Biochemist: Which surface of the archaeal chemotaxis protein CheW does this minibinder cover?

The target is MGSTASLENSEKEKILVVVFTLGEEELAFEIQSVREIIRVPRITKVPNASEFVEGVINLRGQIKPVINLRRMLGLPVAEVSSEGKIIIIESHEQTFGVIVDRVVGVLSVETAEITDPSKLLGGDRTDFISGIGRLGERLVIMLTPEMLFSSKETLVQ

The starting binder is DDDDEDDFDFIILLVRALIKLLEEKGDDDDEEIIEKLKEILKAYEDNDDESKEEIVDKIKELLEELKEGGDESELFEILVDKVLEKIERFEDQ

The predicted pose of the binder on its target:
């Protein structure tokens, strides 16, 4: 009871997130950005789309882009997991999907800012990493959905 | 069909998170609601005769009760509102 407060150095508040996996990495979006979590439907390839766009899906009559976040992060190529899901993100009036290997759950995590997010994943792109969440002994990489969609190199509208 | 199942699964995930937050809060006034939510989840997992619509209705009633209590943190308010939003969507199908 009394000793746990001294270990959190900054007394960061907890936030609610949807935690998911890509390979060995655990990542998260804030719950407010997550509209839906769906099974992976048929994804239609789009000729000449950005390499980071897996394709489009029909979401109740509306066509939405699906992002290949694994490719954006520079993670090893892998087939879609049998437990795979698409997380539908709604942010700043834009709606898009993200393919993930598995949804871990909705969890409350402690967050901390990162001064050098490039050290987390080793990739060149760090503009969509907003911080880290602590989940026991594990770290969860927090993502900023606005940067995923707003990147001109990510989506060719 | 698939939309109903996806929406329901998300509602269940959110309710599991809500139960955990209520338990960590430790408010005696919430003990009955926590127990009822756990019973709903257990009945669903045990494949009892309740339909998904009946389960969602029970969850909705308990969450409305929780909101009327009026003594909640920002995290609880966000989560409860999210569950009620997803329930409304589930019901519109």
């Amino acid at each position: 009871m009394g000793s746990t407060a001294s270990l959190e150095n900054s007394e960061k508040e907890k936030i609610l997130v949807v935690v998911f996996t890509l390979g060995e990495e655990e990542l998260a979006f804030e719950i407010q950005s997550v509209r839906e979590i769906i099974r992976v439907p048929r994804i239609t390839k789009v000729p000449n789309a950005s390499e980071f766009v897996e394709g489009v899906i029909n979401l109740r009559g509306q066509i939405k882009p699906v992002i290949n976040l694994r490719r954006m992060l520079g993670l090893p190529v892998a087939e879609v997991s049998s437990e795979g899901k698409i997380i539908i993100i709604e942010s700043h009036e834009q709606t898009f999907g993200v393919i993930v290997d598995r949804v871990v759950g909705v969890l409350s995590v402690e967050t901390a800012e990162i001064t050098d997010p490039s050290k987390l994943l080793g990739g060149d792109r760090t503009d969509f990493i907003s911080g880290i969440g602590r989940l026991g002994e594990r770290l969860v990489i927090m993502l900023t959905p606005e940067m995923l969609f707003s990147s001109k190199e990510t989506l060719v509208q | 069909d698939d939309d109903d199942e996806d929406d329901f699964d998300f509602i269940i995930l959110l309710v599991r998170a809500l139960i955990k937050l209520l338990e960590e809060k430790g408010d005696d006034d919430d003990e009955e609601i926590i127990e009822k939510l756990k019973e709903i989840l257990k009945a669903y997992e045990d494949n009892d005769d309740e339909s998904k619509e009946e389960i969602v209705d029970k969850i909705k009633e308990l969450l409305e009760e929780l909101k009327e209590g009026g003594d909640e943190s920002e995290l609880f308010e966000i989560l409860v509102d999210k569950v009620l939003e997803k329930i409304e969507r589930f019901e519109d199908q």

Structural biologist: Mostly strands, with hydrophobic side chains such as Leu16 and Val106 and a charged edge around Glu36 and Arg39. The binder's first and fourth helices lie across them. Each effect on binding here, like each structure, is computed rather than measured.

Biochemist: The binder's Asp6, in the first helix, rests against the target's Ile38 and forms a salt bridge with Arg39. Would D6Y be preferred over the starting design?

Structural biologist: No, the start is predicted to bind far better, and the variant has no reliable placement. Tyrosine cannot supply the salt bridge, which probably matters in this setting.

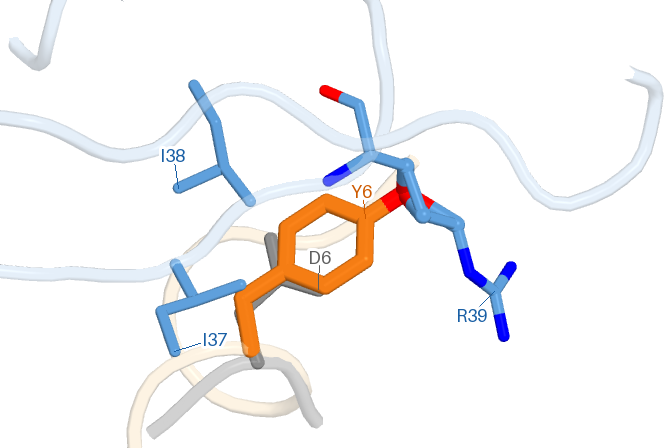
D6Y beside target Ile37, Ile38 and Arg39, with the old side chain gray, the new one orange and target residues blue. These views use one predicted model apiece and draw its polar contacts as dashes; a bond that most other predictions lack is treated as absent in the text.

Biochemist: Is a smaller replacement for that aspartate, D6S, harmful or helpful?

Structural biologist: Very harmful in the prediction, again without a dependable pose. Since small and large replacements both suffer, lost charge is a likelier cause than crowding.

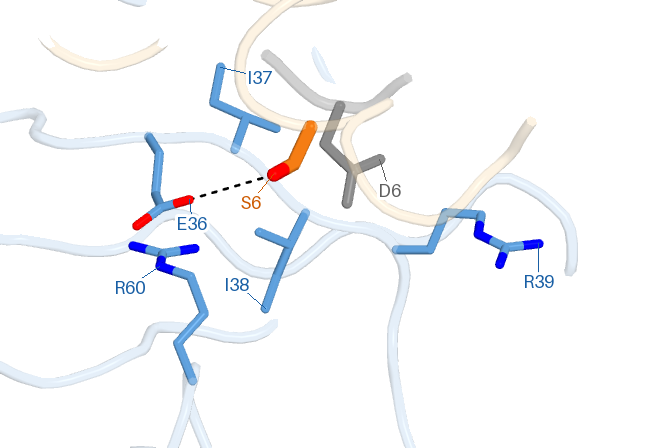
D6S with target Glu36, Ile38, Arg39 and Arg60.

Biochemist: The neighboring binder residue, Glu5, also pairs with the target's Arg39. Tell me plainly whether E5I helps or harms.

Structural biologist: It harms predicted binding severely, leaving the binder's position uncertain. Isoleucine presumably offers the arginine nothing to replace the carboxylate.

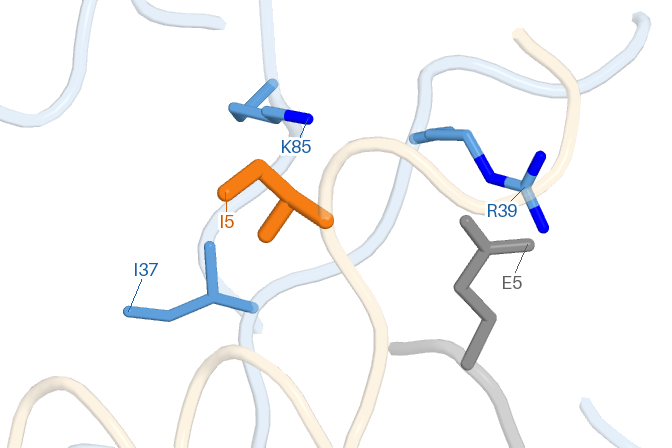
E5I laid onto the earlier pose, near target Ile37, Arg39 and Lys85.

Biochemist: Binder Leu63, in the third helix, and Gln93, at the tail, have no steady contact with CheW. Would a design with L63V and Q93N be preferred?

Structural biologist: Yes, it is predicted to bind better and becomes the running best. Neither new residue holds on to the target, so contacts don't explain the gain, and neither mutation can be credited alone.

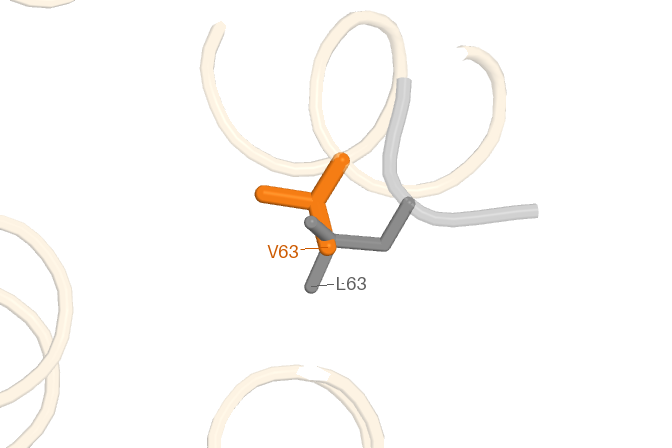
L63V, with no target residue close enough to draw.

Biochemist: In this design, Asp6 touches the target's Ile38 and holds Arg39 by both a salt bridge and a hydrogen bond to its backbone. Is D6Y harmful or helpful here?

Structural biologist: The predicted harm is large, and no trustworthy pose emerges. Giving up both polar links is a plausible cause.

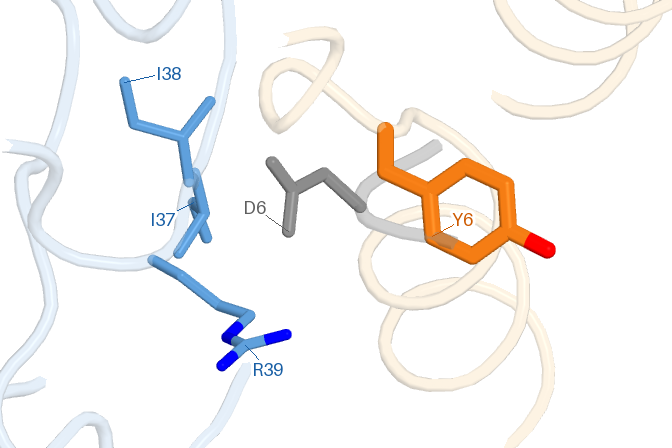
D6Y near target Ile37, Ile38 and Arg39.

Biochemist: Glu5 now lies against the target's Arg39 as well as pairing with its charge. Does E5I help or harm?

Structural biologist: It harms modelled binding badly. The isoleucine settles against the target's Ile38 and Leu59, while binder Asp2 loses Arg39 and Asp3 loses Arg60. The new hydrophobic contact apparently cannot repay the loosening of this acidic end.

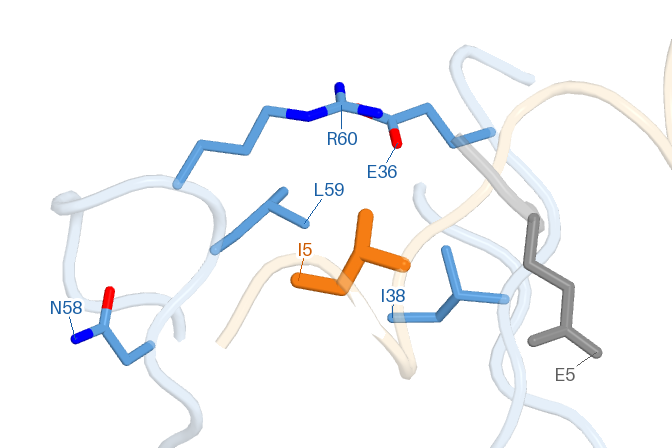
E5I with the old binder laid onto the new pose, near target Ile38, Leu59 and Arg60.

Biochemist: Further along the first helix, Ala17 touches the target's Val106. Would A17E be preferred over the running best?

Structural biologist: Yes, its predicted binding is better, so it joins L63V and Q93N in the running best. Glutamate lies along the target's Val106 and Leu107 and hydrogen-bonds to both the backbone and side chain of Ser108. Its length probably lets it cover the hydrophobic strand while reaching polar partners beyond alanine's range. Binder Leu14 also picks up contact with Val106, and Ile78 with Leu16.

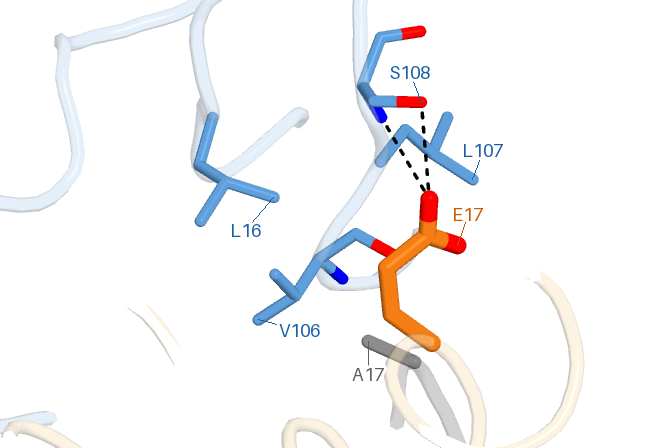
A17E with target Leu16, Val106, Leu107 and Ser108.

Biochemist: Glu5 still has its salt bridge to the target's Arg39. Is E5V harmful or helpful?

Structural biologist: Strongly harmful, by the prediction. Valine touches the target's Ile38, but binder Asp6 loses its own bridge to Arg39, and Ile78 leaves Leu16. As with isoleucine, a hydrophobic side chain seems a poor trade for the charge.

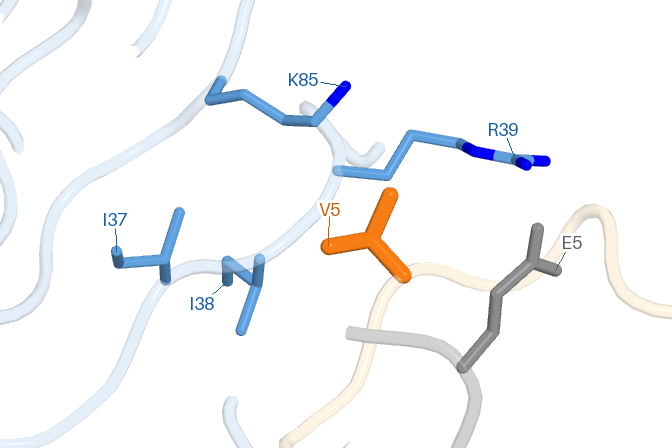
E5V with the old binder laid onto the new pose, near target Ile37, Ile38 and Arg39.

Biochemist: Binder Asp7, in the first helix, has no lasting target contact in the running best. Does D7S help or harm?

Structural biologist: It harms predicted binding, though less drastically. Serine makes no steady contact either, and binder Arg89 stops resting on the target's Glu36. The effect may be indirect, and the contacts leave its cause unclear.

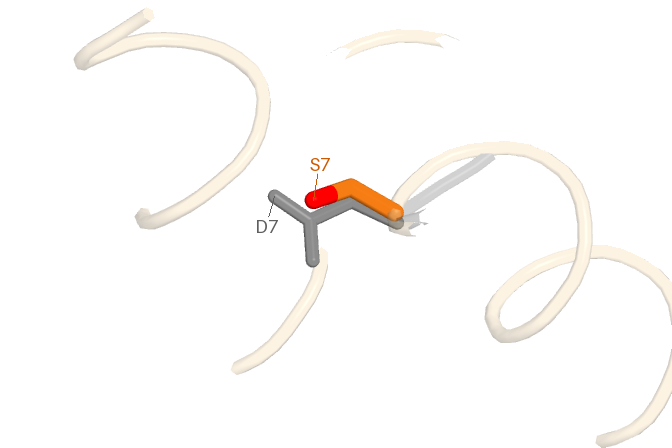
D7S, with no target residue near enough to show.

Biochemist: Binder Phe10 sits against the target's Val18, Val34, Glu36 and Ile37, while Glu17 holds the stretch from Val106 to Ser108. Would F10I with E17Q be preferred?

Structural biologist: No, the running best is expected to bind far better, and the variant cannot be placed with confidence. Isoleucine may fill less space than the aromatic ring, and glutamine may accept hydrogen bonds less strongly than glutamate. Either or both could be responsible.

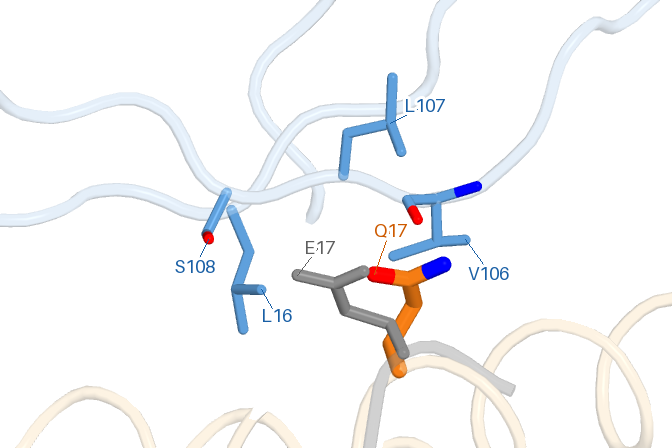
E17Q laid onto the earlier pose, beside target Val106, Leu107 and Ser108.

Biochemist: Consider E5I with E72K. Glu5 bridges to the target's Arg39, and Glu72, in a binder loop, has no steady partner on CheW. Harmful or helpful?

Structural biologist: Very harmful, as computed. Ile5 meets the target's Ile38, Leu59 and Arg60, while Lys72 stays unengaged. Binder Asp4 takes up a bridge to Arg39 as Asp6 loses one, and Lys82 gains a hydrogen bond to the target's Ile31 backbone. E5I alone was already damaging, so it may suffice to explain this.

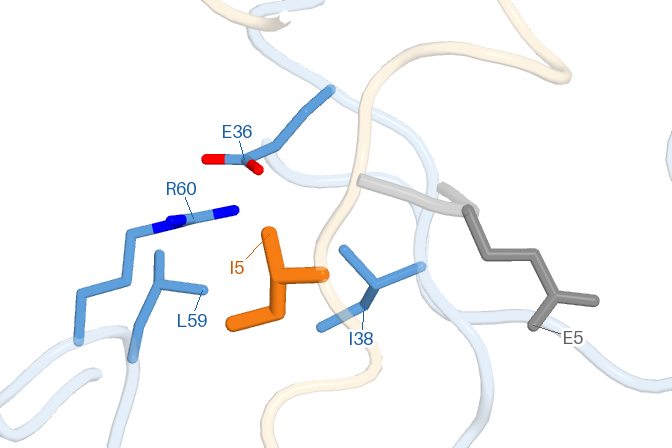
E5I with the old binder laid onto the new pose, beside target Ile38, Leu59 and Arg60.

Biochemist: Binder Leu13 lies over the target's Gly105, and Asp28, in the second helix, makes no regular contact. Does L13D with D28E help or harm?

Structural biologist: It harms predicted binding greatly. Asp13 only grazes the target's Gly105 and Val106, and Glu28 finds no partner. Contacts shift elsewhere: binder Asp6 gains a bridge to the target's Lys85, but Glu5 loses Arg39 and Ile78 loses Leu16. I suspect a short, charged side chain covers this strand poorly, though the pair doesn't isolate that.

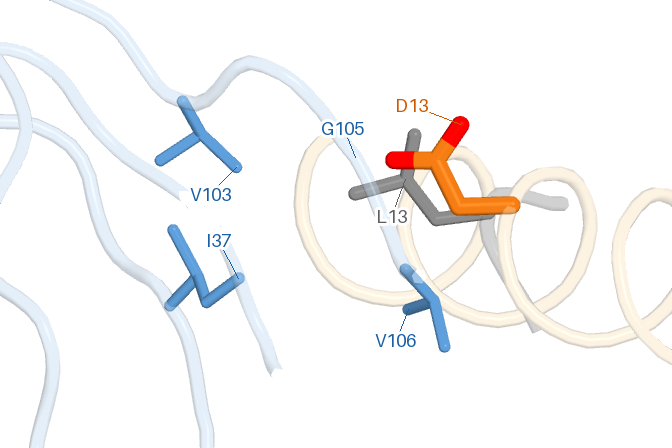
L13D with target Ile37, Val103, Gly105 and Val106.

Biochemist: Asp6 holds the target's Ile38 and Arg39, and Lys86, in the binder's fourth helix, hydrogen-bonds to the backbone of Arg35. Would D6Y with K86N be preferred?

Structural biologist: No; neither design is predicted to bind appreciably better, so the running best stays. Tyr6 rests on the target's Glu36, and Asn86 keeps the bond to Arg35. Binder Glu5 swaps its salt bridge for a backbone-to-backbone hydrogen bond with Arg39, and Asp7 forms one with Ile37. This rearrangement may offset the lost charge pairs. Both K86N and A17E were absent from the earlier D6Y designs, so the tolerance cannot be assigned to either.

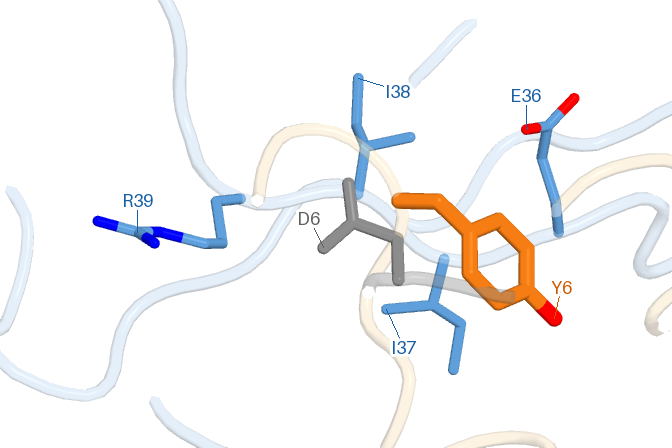
D6Y among target Glu36, Ile37, Ile38 and Arg39.

Biochemist: Ile40, in the binder's second helix, has no steady contact with CheW. Is I40V harmful or helpful?

Structural biologist: Neither; it is predicted to be roughly neutral and isn't kept. Valine also stays off the interface, where trimming one methyl group probably changes little.

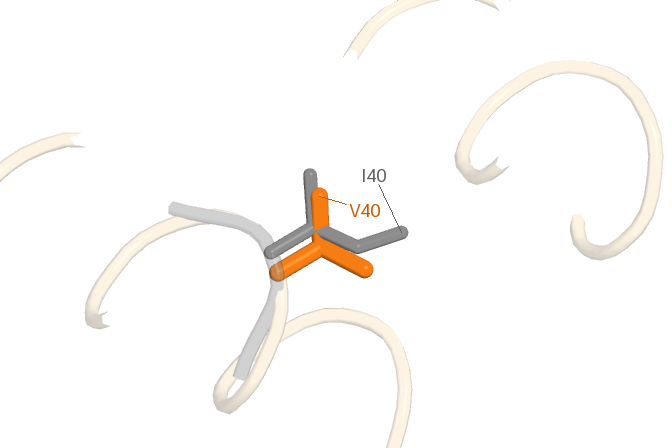
I40V, with no target residue within drawing range.

Biochemist: Does E5I by itself help or harm this running best, where Glu5 pairs with the target's Arg39?

Structural biologist: It harms predicted binding heavily, with no convincing pose. Even with Glu17 in place, the interface appears to depend on this glutamate.

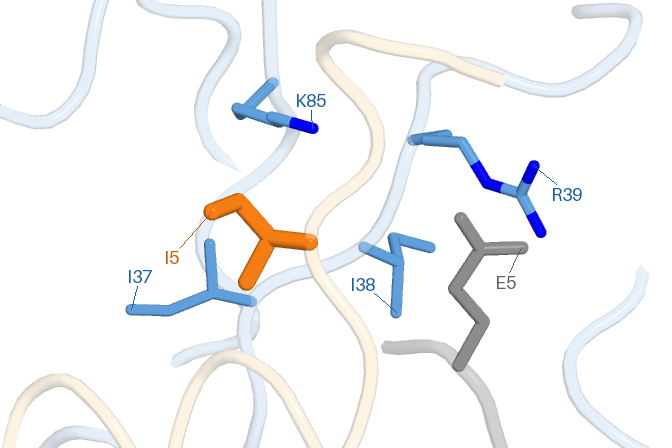
E5I laid onto the earlier pose, near target Ile38, Arg39 and Lys85.

Biochemist: Which design comes out best overall?

Structural biologist: The one carrying A17E, L63V and Q93N. It is predicted to bind far better than the start, with a confidently modelled interface.

Its sequence is DDDDEDDFDFIILLVRELIKLLEEKGDDDDEEIIEKLKEILKAYEDNDDESKEEIVDKIKELVEELKEGGDESELFEILVDKVLEKIERFEDN

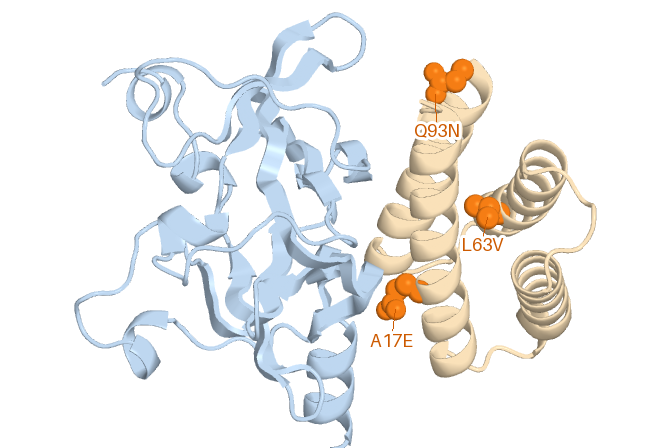
The final complex, with CheW pale blue, the binder pale orange and the mutated side chains as orange spheres.

Biochemist: So what does CheW want from a binder?

Structural biologist: The predictions favor acidic residues at binder positions 5 and 6, facing the target's Arg39, and glutamate at 17, reaching Ser108. Between them, the best design lays hydrophobic Phe10, Leu13 and Leu14 across the strands.

On the binder's fourth helix, Leu75, Ile78 and Leu79 cover the target's Leu16, Lys82 and Lys86 donate hydrogen bonds to the backbone of Val34 and Arg35, and Arg89 pairs with Glu36. Binder Glu24 also pairs with the target's Lys14. These contacts are modelled, but none is tested by a single mutation.

The predictions argue against branched hydrophobic residues at binder position 5, serine at 6 or 7, and, with less certainty, a smaller residue at 10 or a charge at 13. Tyrosine at 6 is tolerated only in one rearranged design and brings no predicted gain, so aspartate remains the safer choice.